# Swapping side chains on a minibinder against FliT

The target is the flagellar protein FliT from Pseudoalteromonas.

Target sequence: MDSQHRDELGELLCLIFEHLQRGEMELAETETKKFCLYIQKRSDLIEDVEEKRVYLEESIAMLNEVIERMNQEKRSTREQLLKIQRKQSSIKKYNEFK

Starting binder sequence: SKSSLLRRLLQWRRIAIAMTSNLRRMVQELLEILDEEEDDGDEDGEEAEERLREELTELLENQEEQVEEDAEELEELEEEEED

A model of the two together, with the target as the first chain:
Amino acid sequence: MDSQHRDELGELLCLIFEHLQRGEMELAETETKKFCLYIQKRSDLIEDVEEKRVYLEESIAMLNEVIERMNQEKRSTREQLLKIQRKQSSIKKYNEFK
Amino acid sequence: SKSSLLRRLLQWRRIAIAMTSNLRRMVQELLEILDEEEDDGDEDGEEAEERLREELTELLENQEEQVEEDAEELEELEEEEED
């Protein structure tokens, strides 16, 4: 039961991550909405307070892991952009950049 | 291309906002559960519960700050592209 929950969230997270790596940002956004709806729907169905607490703690931990992976992807993309800016800045300084 | 990379960062920002909003909702819901348990008068777990509250609050604050910092950075990058 808990293992099935982790496997389902893990598959949704892997799909989001794959889209981000491939630059398929519209698909990544769509799958993110599915992930958010899945968590909300499952949380609303849990009536036992202690079970809901455990579910929320596990879901928050997994969401934080996704956020950290997304931050890593953002930093990688930002580094690529900064490399392009550095090349352009060096060329402009040689040509007397305005 | 620079335009393509900038577009990816903007799309990532939208995803991060959605994820952070979801995180906020779950953290608030969990904090409500913790508050209800305190009202039952169980003081033996009070120290562990306070740690969890601090961890949840810090986690959310750090991520919300990251989203705001990202928004400022993207604004600067957009200005450089227009020049």

Every structure and binding outcome here comes from computation rather than experiment.

1. The first variant is V27N+E37H+L59D. On binder helix 1, V27 packs against target I60, and E37 forms a salt bridge with target R53 near the like-charged E50. On helix 2, L59 meets target N64. The variant is predicted to be unfavorable for binding. H37 rests on target V49, while N27 and D59 only graze their partners, so lost nonpolar packing may be the cost. The starting sequence remains the working design.

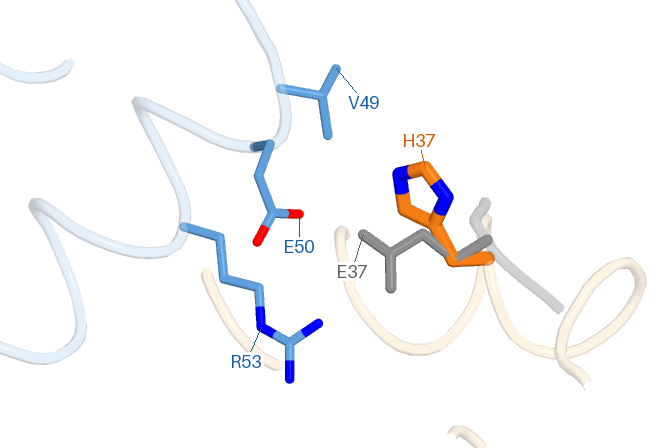
E37H near target V49, E50 and R53, with the old side chain gray, the new one orange and target residues blue. Each close-up shows one of several predicted models, with close polar atoms joined by dashes; the text goes by what most predictions agree on, which may be fewer bonds.

2. K2E+L23F+L34Q changes helix 1. K2 touches target L81 and I84 and hydrogen-bonds to Q88, L23 contacts target L63, and L34 brushes target R53. In silico, this looks like a downgrade. E2 bonds to target Q85 but loses I84 and Q88. F23 reaches more of the target, yet binder L56 and L59 lose contact, suggesting that the ring crowds helix 2. The swaps are dropped.

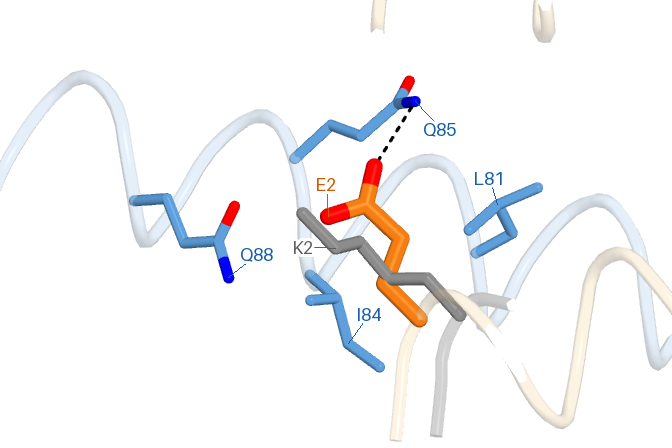
K2E beside target L81, I84, Q85 and Q88.

3. In Q11N+A16I+E73D, Q11 and A16 lie on helix 1, the former touching target M25 and the latter lacking a steady partner. E73, on helix 2, pairs with target R78. If these swaps were made, binding would probably be improved. N11 and D73 keep the old contacts, while I16 reaches target M70, N71 and K74, plausibly filling space that alanine leaves empty. All three swaps enter the working design.

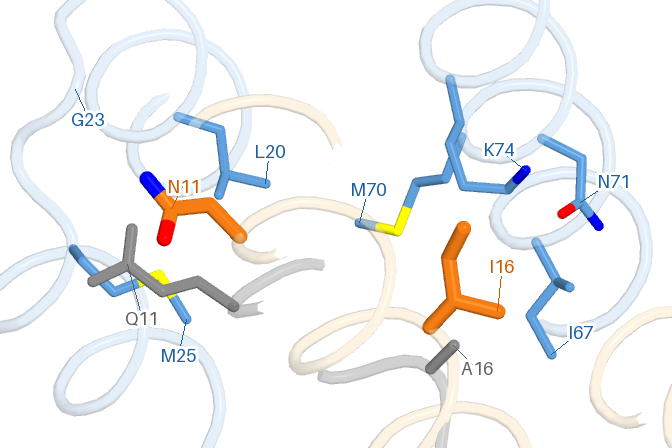
A16I and Q11N among target L20, M25, I67, M70, N71 and K74.

4. Consider R8Q+W12F+R14Y on helix 1. R8 skims target T77, W12 lies against target F17, L20, M70, E73 and K74, and R14 touches target M25 and forms a salt bridge with the target's E29. Relative to the working design, predicted affinity is sharply lowered. The binder shifts position, Q8 and Y14 have no steady partners, and F12 touches only target M25. Losing the large tryptophan ring may remove an anchor. The variant is discarded.

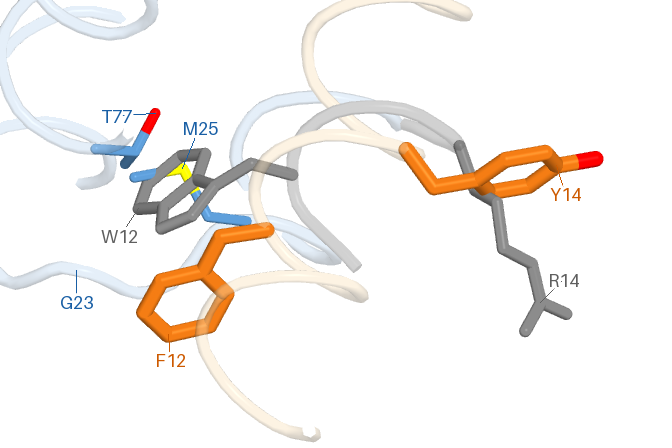
W12F and R14Y near target G23, M25 and T77, with the old binder laid onto the new pose.

5. Next comes M19F+N22S+Q63H. On helix 1, M19 sits among target T32, F35, L63, I67 and M70, and N22 touches target C36 and L63. On helix 2, Q63 hydrogen-bonds to target N64 and contacts I67. The combination is predicted to favor binding. F19 adds target L13, I16 and V66, S22 keeps C36, and H63 preserves glutamine's contacts. A better-filled hydrophobic pocket is the likely reason, though no swap is tested alone. This becomes the working design.

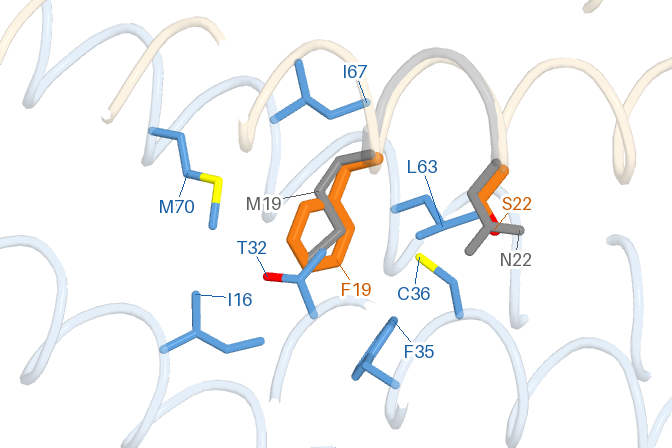
M19F and N22S with target I16, T32, F35, C36, L63, I67 and M70.

6. L6H+I16E+H63Y alters L6 on helix 1, which grazes target L81, along with binder I16, against target M70, N71 and K74, and H63, against target N64 and I67. Computationally, it looks like a major downgrade. H6 contacts target L81, E16 gains a salt bridge with target K74, and Y63 adds hydrogen bonds, including to target E68. Burying a charge beside target M70 may cost more than these bonds repay. Nothing is kept.

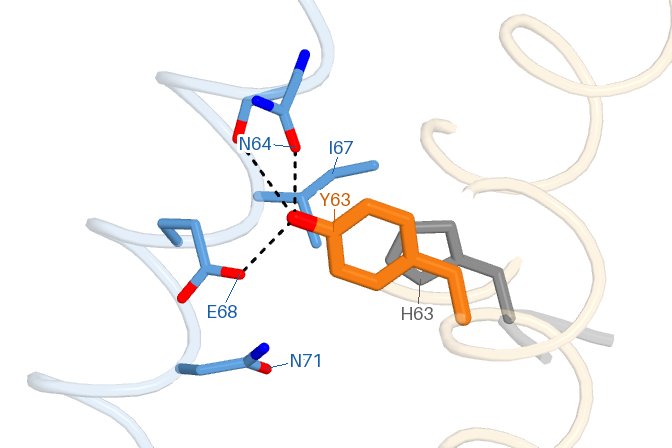
H63Y beside target N64, I67, E68 and N71.

7. L5G+F19L+E29R falls on helix 1. L5 lies on target T77, Q80 and L81, and F19 fills its pocket. Binder E29 hydrogen-bonds to target Q40 and S43, close to the like-charged D44. With these swaps, binding would probably be compromised. R29 trades those bonds for a salt bridge with target D44, G5 makes little contact, and L19 loses target L13, I16 and V66. Thinner packing probably contributes, and the working design stands.

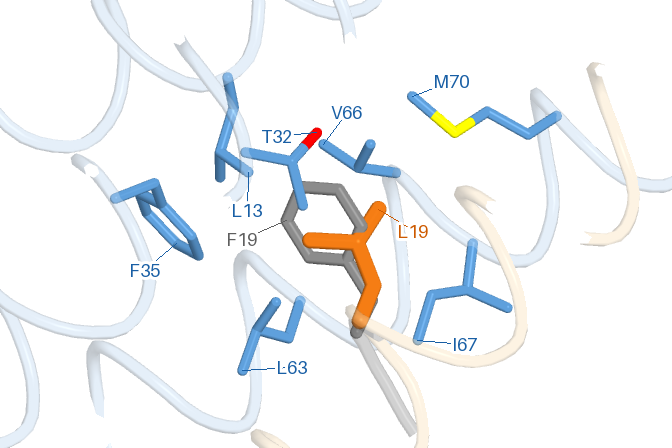
F19L among target L13, T32, F35, L63, V66, I67 and M70.

8. Take M26L+E37Y+L52K. M26, midway along helix 1, contacts target I39, Q40, L56 and I60, and E37 pairs with target R53. L52, on helix 2, brushes target R53 and E57. Predicted affinity is essentially neither raised nor lowered. L26 exchanges target Q40 for S59 and L63, Y37 rests on target V49, and K52 meets target E57. Leucine appears to stand in for methionine, and the salt bridge seems dispensable. The swaps are not adopted.

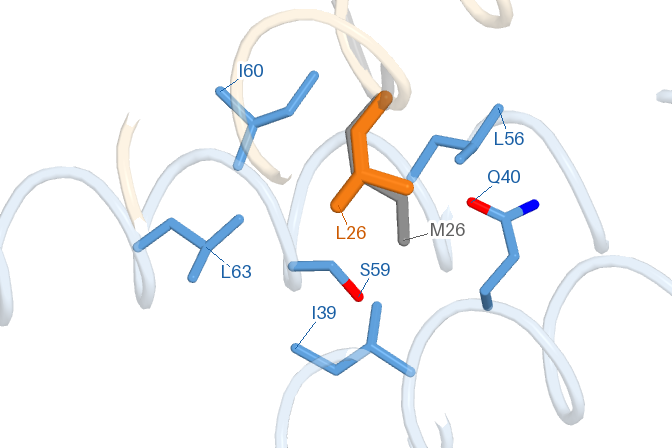
M26L with target I39, Q40, L56, S59, I60 and L63.

9. L5T+L23E+E49L replaces L5, against target T77, Q80 and L81, and L23, now against target I60, L63 and I67. E49, on helix 2, has no steady partner. The variant is predicted to be about neutral for binding. T5 retains target Q80 and L81, E23 retains target L63 and I67, and L49 grazes target R53. The carbon portions of the polar side chains may preserve enough packing. The working design is unchanged.

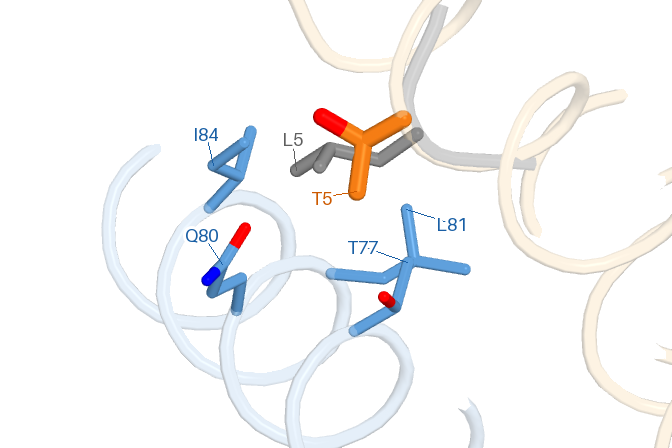
L5T beside target T77, Q80, L81 and I84.

10. S22F+L23I+I33Y stays on helix 1, where S22 touches target C36, L23 meets target I60, L63 and I67, and I33 meets target K52. Checked in silico, it looks like a wash. F22 adds target I39 and L63, I23 adds target N64, and Y33 adds target V49. Binder M26, however, loses target I39 and Q40, so the extra bulk may simply redistribute packing. None is carried forward.

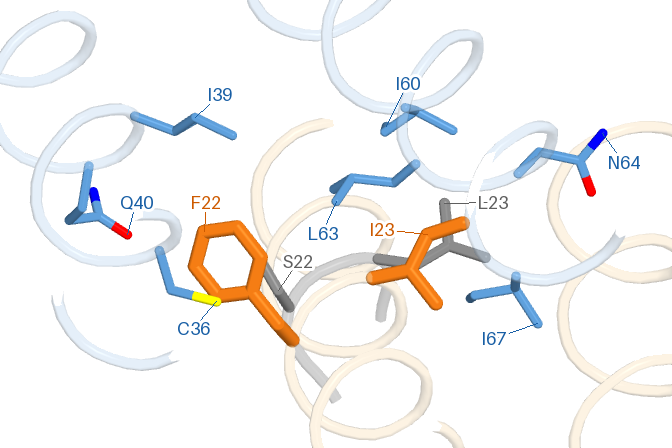
L23I and S22F among target C36, I39, Q40, I60, L63, N64 and I67.

11. F19W+E37R+E49M changes the pocket residue F19, the E37 that pairs with target R53, and the unpartnered E49. Binding would probably be little affected. W19 keeps phenylalanine's neighbors and hydrogen-bonds to target T32, R37 pairs with target E50 but sits near the like-charged R53, and M49 stays free. The pocket seems to accept either ring, while the charge reversal exchanges one attraction and repulsion for another. The working design stays.

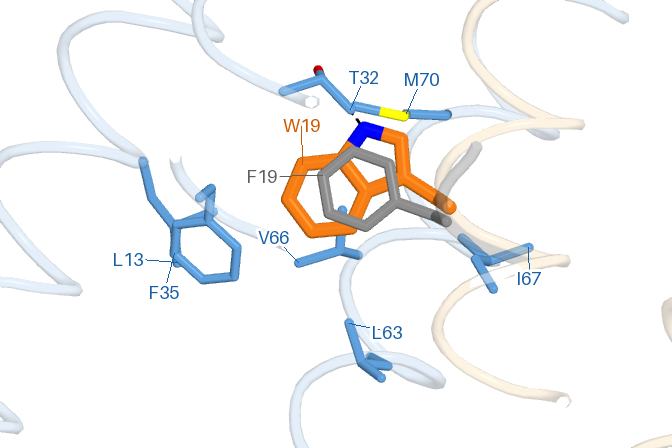
F19W among target L13, T32, F35, L63, V66, I67 and M70.

12. Consider R14Y+S22D+E80I. R14 contacts target M25 and E29, S22 touches target C36, and E80, near the end of helix 2, skims target Q85. Computed affinity hardly moves. Y14 keeps both partners, with a hydrogen bond replacing the salt bridge, D22 adds target L63, and I80 packs against target Q85. Since R14Y is tolerated here, W12F becomes the likelier cause of the drop in variant 4. These swaps are set aside.

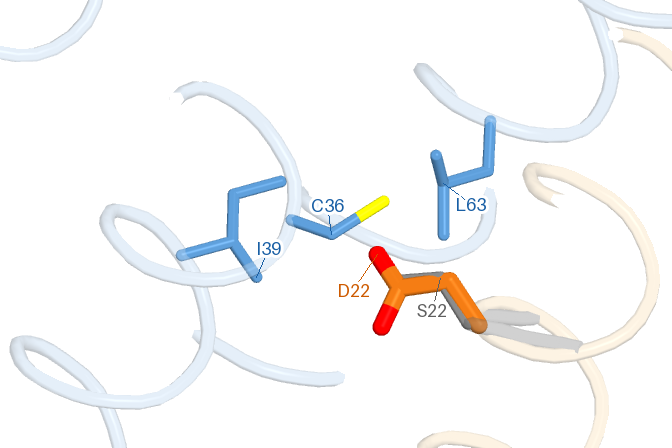
S22D near target C36, I39 and L63.

13. R14S+M26L+E37Y again replaces M26, between target I39 and I60, and E37, by target R53, this time with R14, the partner of target M25 and E29. The set is predicted to be roughly neutral for binding. L26 and Y37 repeat their earlier contacts, and S14 only grazes target M25. Both salt bridges are gone, suggesting that neither contributes much. The working design is retained.

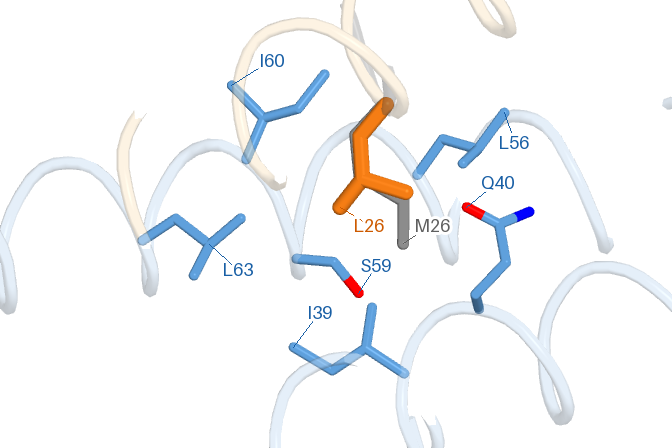
M26L among target I39, Q40, L56, S59, I60 and L63.

14. L52H+H63A+L77K changes helix 2. L52 brushes target R53 and E57, H63 bonds to target N64 and touches I67, and L77 lies on target L81. In the model, this looks like a downgrade. H52 makes little contact, A63 loses the hydrogen bond and most of its packing, and K77 still meets target L81. Binder D73 also loses packing with target R78, so helix 2 may be less firmly seated. The variant is dropped.

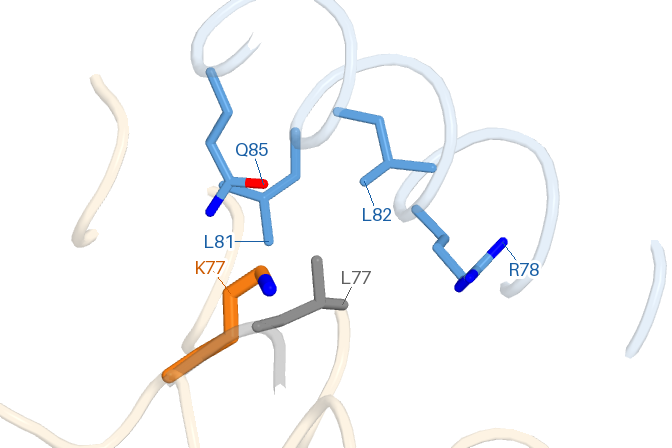
L77K near target R78, L81, L82 and Q85.

15. L9T+A18K+L23G lies along helix 1. L9 contacts target K74, T77 and R78, A18 skims target T32 and C36, and L23 meets target I60, L63 and I67. Binding would probably be severely compromised. T9 keeps only target K74, K18 presses on target T32, and G23 scarcely reaches target L63. Shrinking both leucines likely leaves gaps, and glycine may also destabilize the helix. Nothing is carried forward.

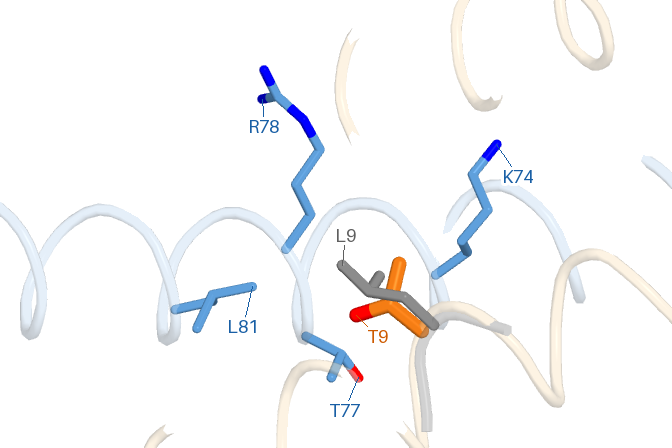
L9T beside target K74, T77, R78 and L81.

16. Take R14N+I33L+E49R. R14 contacts target M25 and E29, I33 touches target K52, and E49 has no steady partner. Predicted affinity is about level with the working design. N14 hydrogen-bonds to target E29, L33 adds target R53, and R49 remains free. These positions appear tolerant, and the swaps are not kept.

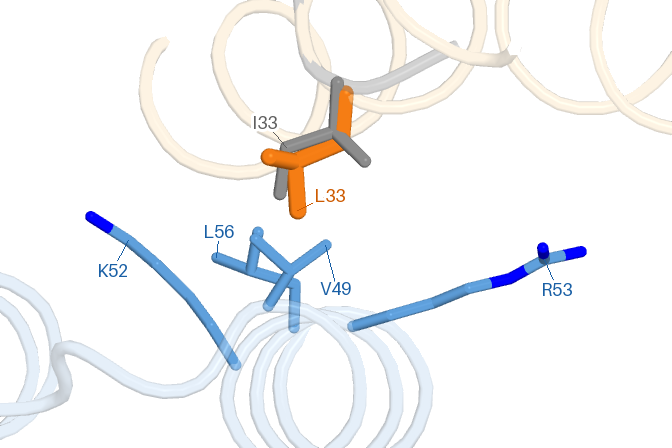
I33L near target V49, K52, R53 and L56.

The best design overall is variant 5, which carries Q11N+A16I+M19F+N22S+Q63H+E73D. It is predicted to bind far better than the start, with a confidently modelled interface.

Final binder sequence: SKSSLLRRLLNWRRIIIAFTSSLRRMVQELLEILDEEEDDGDEDGEEAEERLREELTELLENHEEQVEEDAEDLEELEEEEED

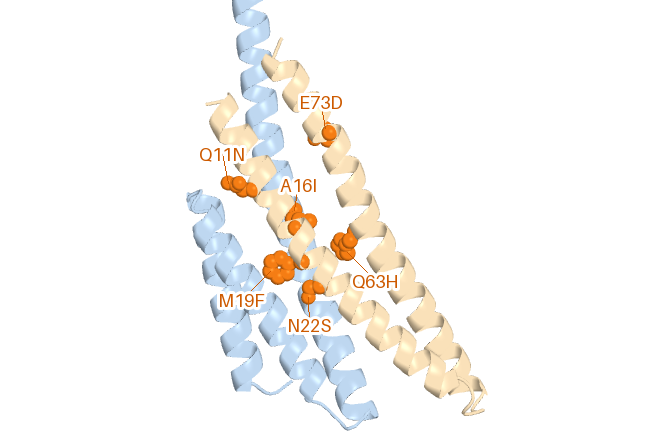
The final complex, with the target pale blue, the binder pale orange and side chains that differ from the start as orange spheres.

Because swaps come in groups, preferences at single positions are inferences. Against FliT, the predictions favor a well-packed hydrophobic face on binder helix 1. Its core is phenylalanine or tryptophan at 19, in the pocket around target F35, L63 and I67, with tryptophan at 12 and isoleucine at 16 meeting target M70 and K74. Leucine suits binder positions 5, 9 and 23, and methionine or leucine suits 26. On helix 2, histidine at 63 offers both packing and a hydrogen bond to target N64. Binder positions 14, 22, 33, 37 and 49 tolerate variety. The predictions argue against shrinking the core side chains, placing glycine at 5 or 23, putting a charge at 16, or giving up packing for an extra salt bridge.